Mutating a minibinder against an archaeal DNA-binding protein

The target was the archaeal DNA-binding protein ENH51_05420, or possibly one domain of it.

Target sequence: MDELDALRKKRLAELQAQAGSEQAQAEQVAQAESQIKQILSQILTPESRSRLATIKMAKPEFASQVEMLLIQLVRSGQIQGKISDAQFKALLAKISTPKKDFNIRRV

Starting binder sequence: SEEDIEDYIEAFKRNPEEFAQKAMQFNQKLVRKILESDEGESEEARKKKFKKIQQSMGIALYFHRKFAKLAKKQKQ

Folding the sequences together gives this model.
């Protein structure tokens, strides 16, 4: 039996497994994106979704973190049903207010 | 509850990595709860259970990939 043939077959199997794993991850991410949009549309008003889009334009990292927080709150049961734009703005204010930073003063 | 919400906000403000760890731990607890809930042995019940687990893990993966991209950009 050729050692070169065995190595080639092993290399091919590794490439096929890697491609399958990457494809499975991409599919999982696409499904997750669809689910996240669905959840956000169920809990946020059109006004709040527009506000979040504006935040995304200016601070994309912050917007992603807000989305993650909202999804976590829904899945943990802290948010049930639709929240008003006023409630969403209050949540954003809580995130933006440095509760512990004010207590940390260095001499 | 308000206390749980503030815990997530505090972790979020202090360190995005700490927030991601806390969310990951909750996701693992959620997956375990789904696995322990034996709603039935029908093919439909099994498919629903598996789908719930896929959804939970997919959301976690989505946010991890997104934060990895943003963290890379800010380090430059």
């Amino acid at each position: 039996m050729d050692e070169l043939d065995a190595l080639r077959k092993k290399r091919l199997a590794e490439l096929q497994a890697q491609a399958g794993s990457e494809q499975a991850q991409a599919e999982q991410v696409a499904q997750a994106e669809s689910q996240i949009k669905q959840i956000l549309s169920q809990i946020l008003t059109p006004e709040s979704r527009s506000r979040l889009a504006t935040i995304k334009m200016a601070k994309p990292e912050f917007a992603s973190q807000v989305e993650m927080l909202l999804i976590q709150l829904v899945r943990s049961g802290q948010i049930q049903g639709k929240i008003s734009d006023a409630q969403f703005k209050a949540l954003l204010a809580k995130i933006s207010t440095p509760k512990k930073d004010f207590n940390i003063r260095r001499v | 509850s308000e206390e749980d919400i503030e815990d997530y906000i505090e972790a979020f403000k202090r360190n995005p990595e700490e927030f991601a760890q806390k969310a990951m731990q909750f996701n693992q607890k959620l997956v375990r709860k789904i696995l322990e809930s034996d709603e039935g042995e029908s093919e439909e019940a099994r498919k629903k259970k598996f789908k719930k687990i896929q959804q939970s893990m997919g959301i976690a993966l989505y946010f991890h990939r997104k934060f990895a991209k943003l963290a890379k950009k800010q380090k430059q």

All structures and binding outcomes here were computed, and none was checked by experiment.

The first variant made two mutations in the binder's third helix, Phe63→Tyr and Lys75→Ala. Phe63 lay against the target's Ile36, Glu67, Met68 and Ile71, while Lys75 had no steady partner. Predicted binding was about the same, so the starting design remained the template. Tyr63 hydrogen-bonded to the target's Met68 backbone but lost Ile71, perhaps an even trade.

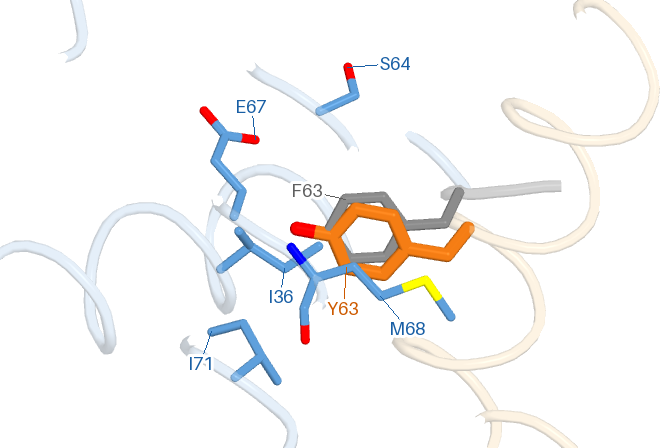
Phe63→Tyr among the target's Ile36, Glu67, Met68 and Ile71, with the old side chain gray, the new one orange and target residues blue. In every panel, a dashed line is a polar contact in that particular model; the text counts only contacts that most of the models share.

Phe63→Tyr was next paired with Met57→Ile, at a residue that only grazed the target's Gln28. This variant was predicted to bind worse and could not be placed reliably. Since the tyrosine had just been tolerated, suspicion fell on isoleucine, whose branched side chain suits a helix less well.

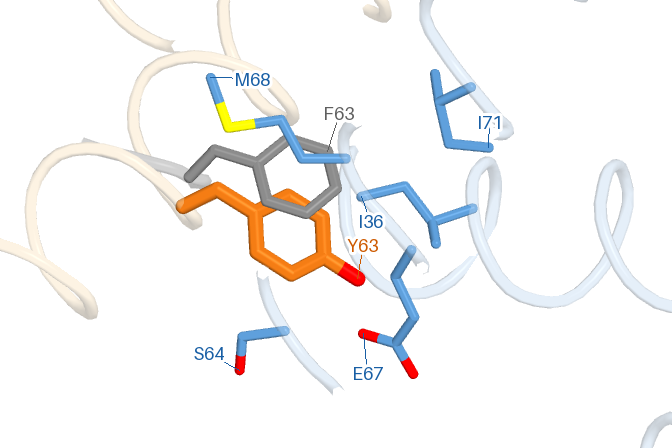
Phe63→Tyr near the target's Ile36, Met68 and Ile71, with the variant laid onto the earlier pose.

Arg14→Glu changed a first-helix residue with no lasting target contact, and Gln55→Asn shortened a third-helix residue resting on the target's Gln35. The prediction hardly moved, and neither was kept. Asn55 still reached Gln35, so the shorter amide apparently sufficed.

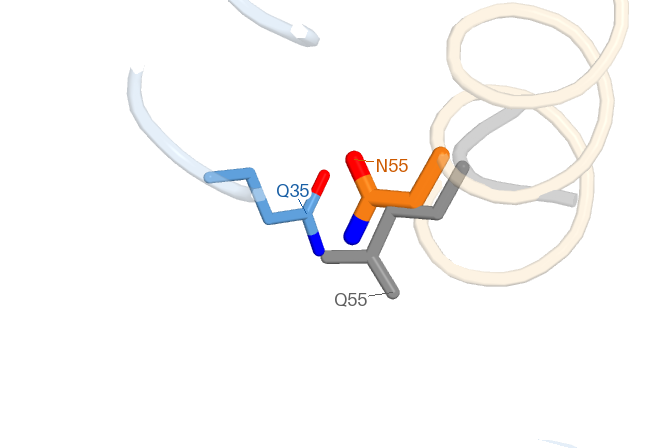
Gln55→Asn beside the target's Gln35, with the old binder laid onto the new pose.

Ser56→Glu replaced a third-helix residue that brushed the target's Arg75. Predicted binding stayed level, and the template stood. Glu56 formed a salt bridge with Arg75, but such pairs often gain little over contact with water, and the binder's Arg14 now lay near a like charge, the target's Lys99.

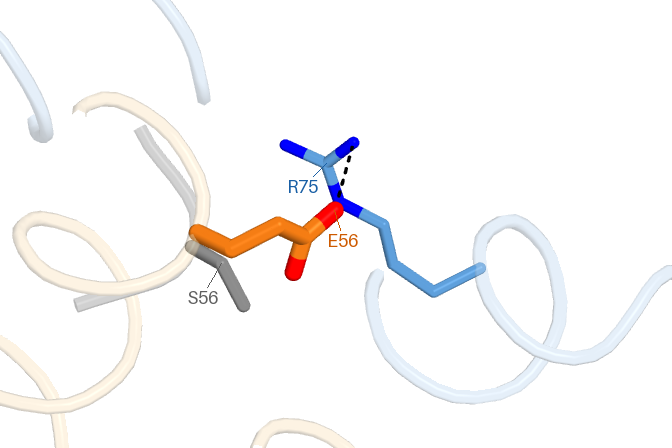
Ser56→Glu beside the target's Arg75.

Tyr62→Asp and Phe67→Leu replaced two third-helix rings, the first against the target's Glu33 and Ile36, the second against its Gln65 and Met68. The variant was predicted to bind far worse, with no dependable pose. Lost ring surface and an acid near Glu33 could both have contributed.

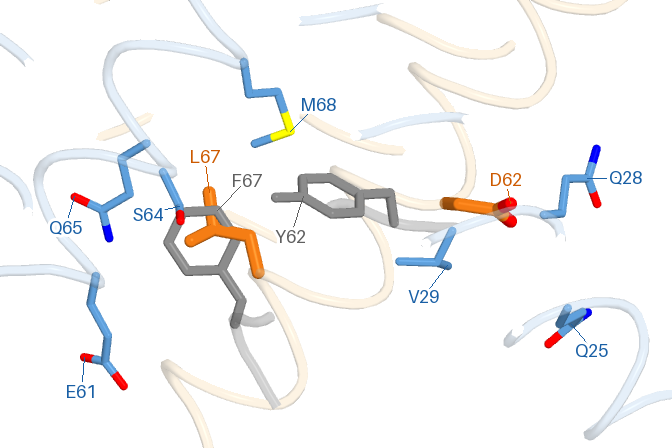
Tyr62→Asp and Phe67→Leu with the target's Val29, Gln65 and Met68.

Leu30→Asp altered a second-helix residue that skimmed the target's Arg75, and Arg65→Ile a third-helix residue lying on its Val29. Predicted binding worsened, and the pose was uncertain. A charge replacing leucine might have disturbed the binder's own fold, though the two effects could not be separated.

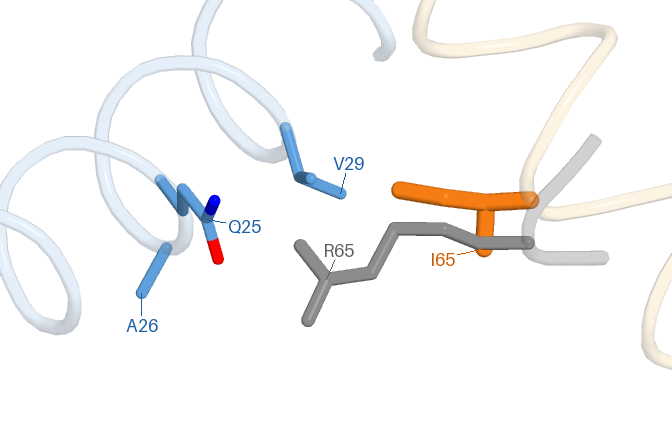
Arg65→Ile near the target's Gln25, Ala26 and Val29.

Glu6→Asp and Arg14→Ser, at first-helix sites without steady partners, came with Tyr62→Arg, at the ring touching the target's Glu33 and Ile36. The variant was predicted to bind worse and found no convincing placement. Both charges had now fared poorly at position 62, suggesting that the ring mattered, although neither was tried alone.

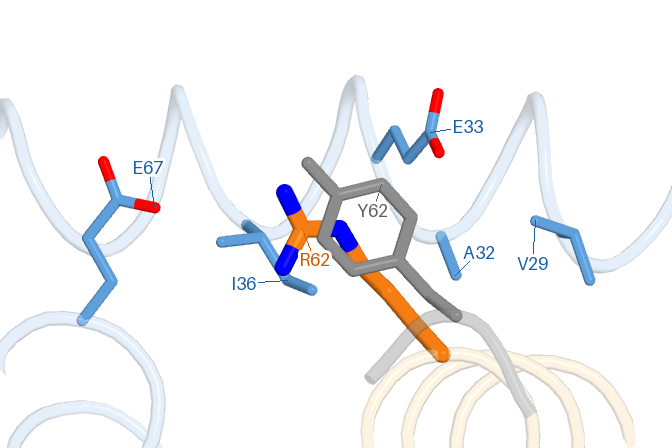
Tyr62→Arg near the target's Glu33, Ile36 and Glu67.

Ser1→Asp, Glu6→His and Ala20→Leu followed. The terminal Ser1 made a backbone hydrogen bond with the target's Gln78, Glu6 had no steady partner, and Ala20, in the second helix, grazed the target's Met68. Binding was predicted to be similar, and none was retained. The backbone bond survived, as it needs no particular side chain, while His6 and Leu20 made no lasting contact.

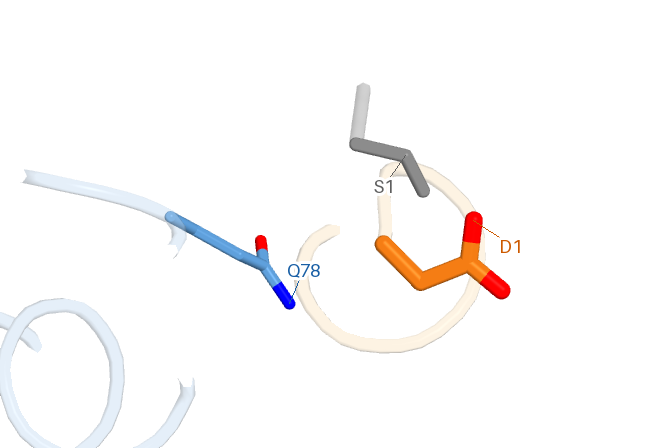
Ser1→Asp beside the target's Gln78.

Phe19→Met changed a second-helix ring on the target's Met68 and Leu69, and Phe63→Lys changed the ring between its Ile36, Glu67, Met68 and Ile71. The pair was predicted to bind far worse, leaving no trustworthy pose. Burying lysine among mostly nonpolar residues was probably costly, and losing Phe19 may have compounded it.

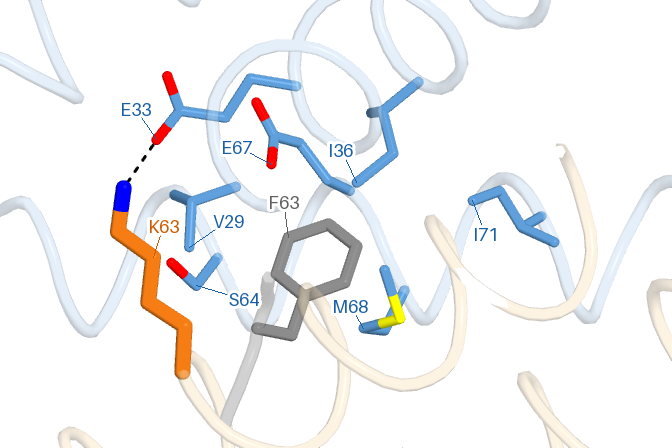
Phe63→Lys among the target's Ile36, Glu67, Met68 and Ile71.

Asp4→Ile replaced a first-helix residue hydrogen-bonded to the target's Gln78, while Phe26→Tyr modified a second-helix ring against its Arg75 and Ser76. Predicted binding was essentially unchanged, and both were set aside. Ile4 touched Gln78 without the hydrogen bond and Tyr26 kept only Ser76, so the lost interactions seemed dispensable.

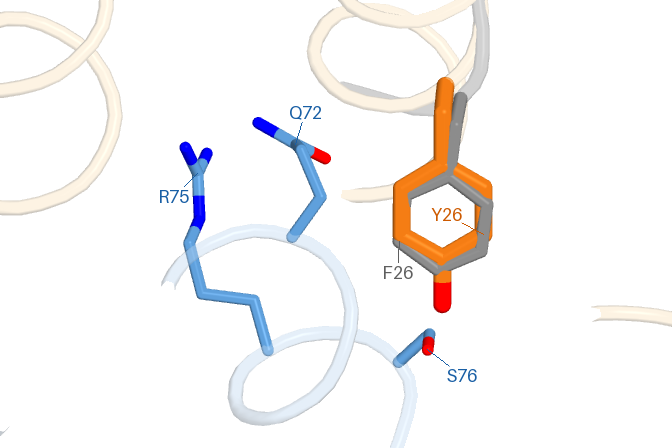
Phe26→Tyr near the target's Arg75 and Ser76, with the old binder laid onto the new pose.

Phe19→Val and Phe67→Asn shrank two rings that shared the target's Met68 and also touched its Leu69 and Gln65, respectively. The variant was predicted to bind worse, with an unresolved pose. The smaller side chains plausibly left this patch poorly covered.

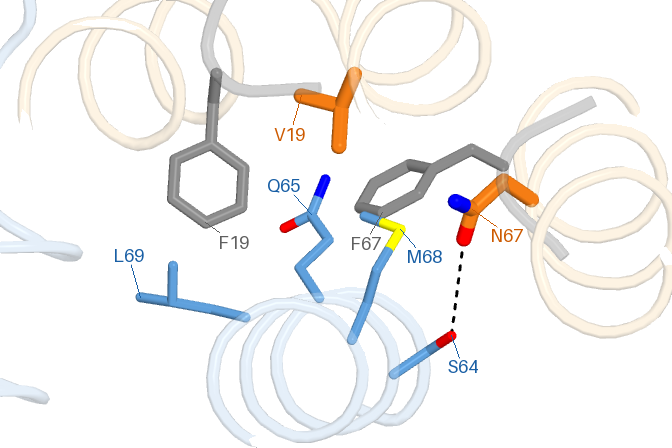
Phe67→Asn and Phe19→Val around the target's Gln65, Met68 and Leu69.

Asp4→Phe, Phe63→Tyr and Leu70→Phe came together. Asp4 bonded to the target's Gln78, Phe63 occupied the site around its Met68, and Leu70, in the third helix, touched its Glu61. This variant was predicted to bind better and became the template. On the target, Phe4 covered Ser76 and Gln78, Tyr63 added Ser64 and a hydrogen bond to Glu67, and Phe70 spread over Pro60, Glu61 and Ser64. Broader coverage probably helped, but no single mutation could be credited.

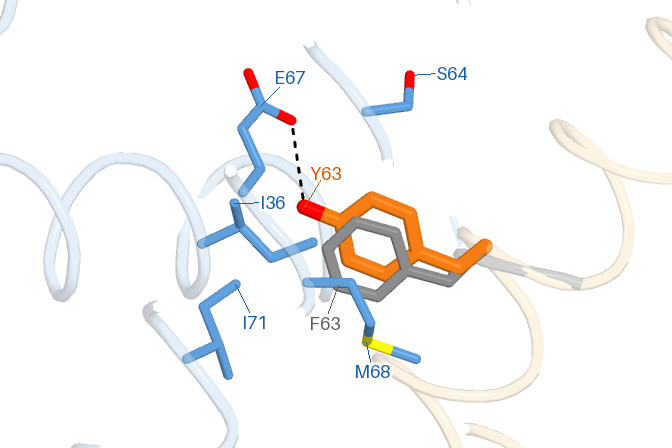
Phe63→Tyr with the target's Ile36, Ser64, Glu67, Met68 and Ile71.

Tyr63→Gln removed that newly placed ring, and Lys66→Arg changed a neighbour then only brushing the target's Ser64. Predicted binding fell, and no reliable pose emerged. Like the earlier lysine, glutamine probably could not replace an aromatic face against the target's Ile36, Met68 and Ile71.

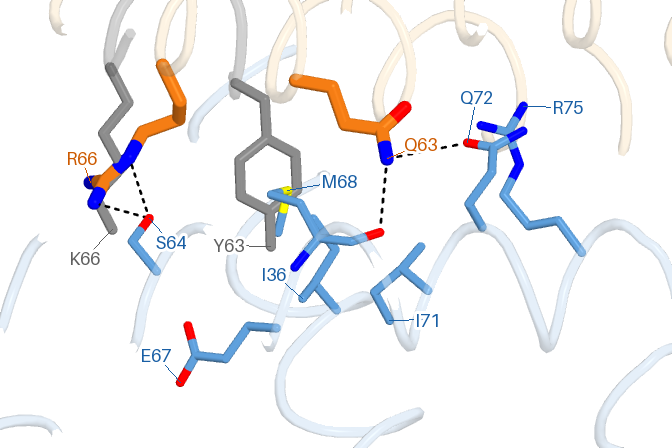
Tyr63→Gln and Lys66→Arg near the target's Ser64, Glu67, Met68 and Ile71.

Phe12→Leu altered a first-helix residue against the target's Phe62, Gln65 and Ile95, and Gln74→Arg a third-helix residue hydrogen-bonded to its Glu61. The variant was predicted to bind better, and both mutations entered the template. Leu12 preserved the ring's contacts, while Arg74 made a salt bridge with Glu61. Either a snugger fit or the charge pair could explain the gain.

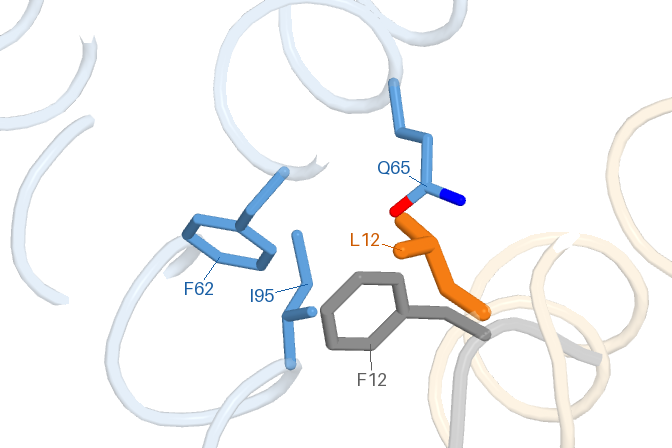
Phe12→Leu against the target's Phe62, Gln65 and Ile95.

Leu12→Asn changed the same first-helix site, and Phe70→Glu replaced the ring on the target's Pro60 and Glu61. Binding was predicted to be worse. Asn12 hydrogen-bonded to the target's Gln65 but lost Phe62 and Ile95, while Glu70 bonded to its Ser64 but sat near the like-charged Glu61. The new bonds apparently did not offset the repulsion and lost nonpolar contact.

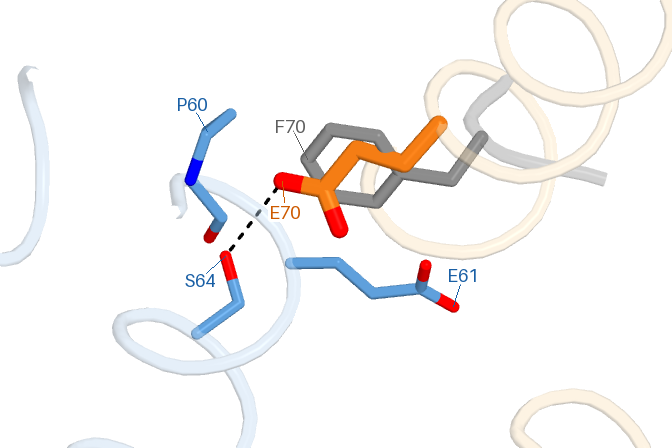
Phe70→Glu near the target's Pro60, Glu61 and Ser64.

Glu10→Gln, in the first helix, accompanied Gly58→Asp and Ile59→Asn, in the third. Glu10 touched the target's Lys99, Gly58 lay lightly against its Gln28 and Ala32, and Ile59 rested on its Ile36 and Ile71. The variant was predicted to bind worse. The binder shifted, with Gln10 losing its partner, Asp58 only skimming the target's Gln35 and Asn59 moving to its Arg75. Polar groups probably suited this largely nonpolar stretch poorly.

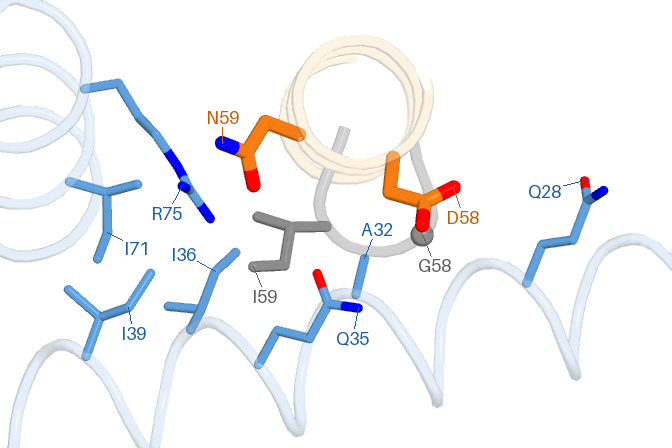
Ile59→Asn and Gly58→Asp near the target's Ala32, Gln35, Ile36, Ile71 and Arg75.

Tyr8→Phe removed the hydroxyl from a first-helix ring that touched the target's Leu69 and Gln72 and hydrogen-bonded to the latter. This variant was predicted to bind better and became the template. Phe8 lay against the target's Gln72, Leu73 and Ser76, while the binder's Ile9 and Leu12 reached Leu69. Giving up the hydrogen bond seemingly let the helix settle more favorably.

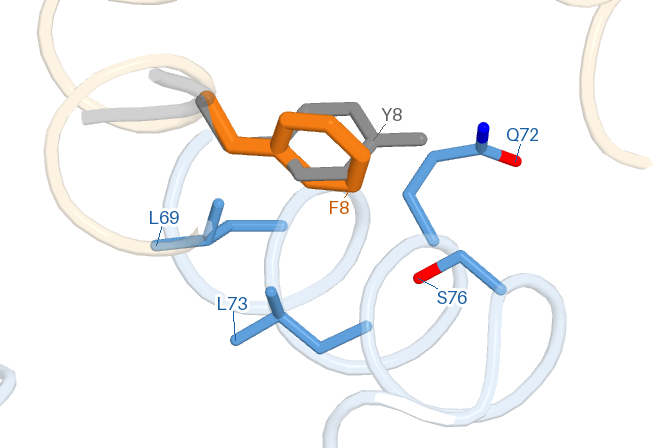
Tyr8→Phe among the target's Leu69, Gln72, Leu73 and Ser76.

Leu35→Ile, in the second helix, was combined with Gln54→Ala and Phe67→Gln, in the third. Leu35 touched the target's Leu12, Gln54 grazed its Ala19 and Gln28, and Phe67 covered its Ser64, Gln65 and Met68. Predicted binding declined. Ile35 and Ala54 had no steady partners, and Gln67 merely brushed the target's Glu61 and Gln65. Losing the ring was a likely cause, consistent with the earlier leucine and asparagine there.

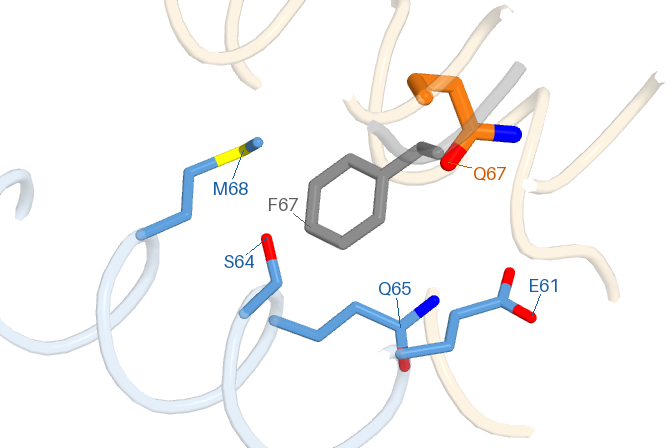
Phe67→Gln near the target's Glu61, Ser64, Gln65 and Met68.

Glu18→Lys changed a second-helix residue without a steady partner, and Gly58→Leu added a side chain where the binder lightly met the target's Gln28, Val29 and Ala32. The variant was predicted to bind far better, and both were kept. Lys18 remained unpartnered, while Leu58 lay against the target's Gln31, Ala32 and Gln35. The pose shifted, taking the binder's Ile59 off the target's Ile36 and Ile71. Leucine, unlike the earlier aspartate, offered nonpolar bulk and favors helices, making it the likelier contributor, though it was never isolated.

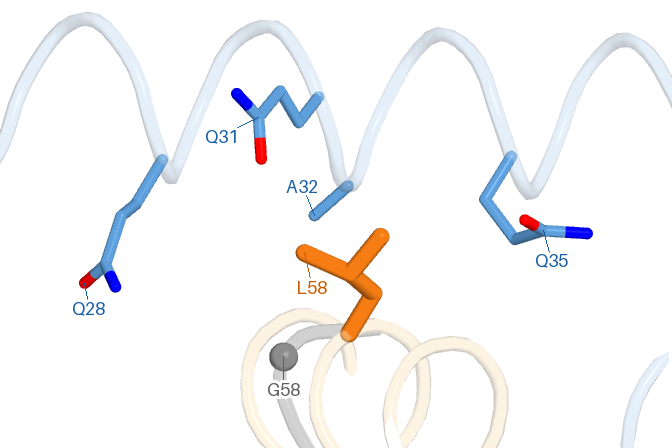
Gly58→Leu against the target's Gln28, Gln31, Ala32 and Gln35.

That variant was the best overall, with a confidently modelled interface and predicted binding far better than the start. It carried Asp4→Phe, Tyr8→Phe, Phe12→Leu, Glu18→Lys, Gly58→Leu, Phe63→Tyr, Leu70→Phe and Gln74→Arg.

Final binder sequence: SEEFIEDFIEALKRNPEKFAQKAMQFNQKLVRKILESDEGESEEARKKKFKKIQQSMLIALYYHRKFAKFAKKRKQ

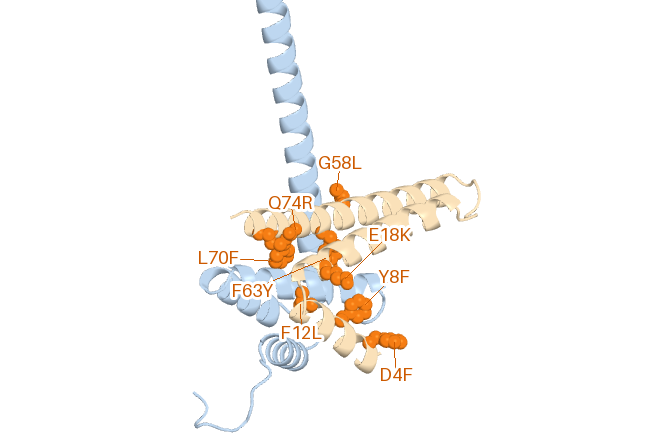
The whole final complex, with the target pale blue, the binder pale orange and side chains that differ from the start as orange spheres.

The predictions favored aromatic residues at binder positions 19, 62, 63 and 70, gathered around the target's Met68. They also favored keeping Phe67, although it made no steady contact in the final pose. Along the first helix, they favored phenylalanine at 8 and nonpolar side chains at 5, 9 and 12, covering the target's Leu69, Leu73, Leu91 and Ile95, with Phe4 on its Gln78. Leucine at 58 and isoleucine at 59 suited the stretch around the target's Ala32, Gln35 and Ile39.

Charges fitted at the edges, with binder acids facing the target's Lys94 and a basic residue facing its Glu61, but an added salt bridge or hydrogen bond did not guarantee a predicted gain. The predictions argued against shrinking the central rings, putting polar or charged side chains into nonpolar sites, and placing an acid beside the target's Glu61, though most of that evidence came from combined mutations.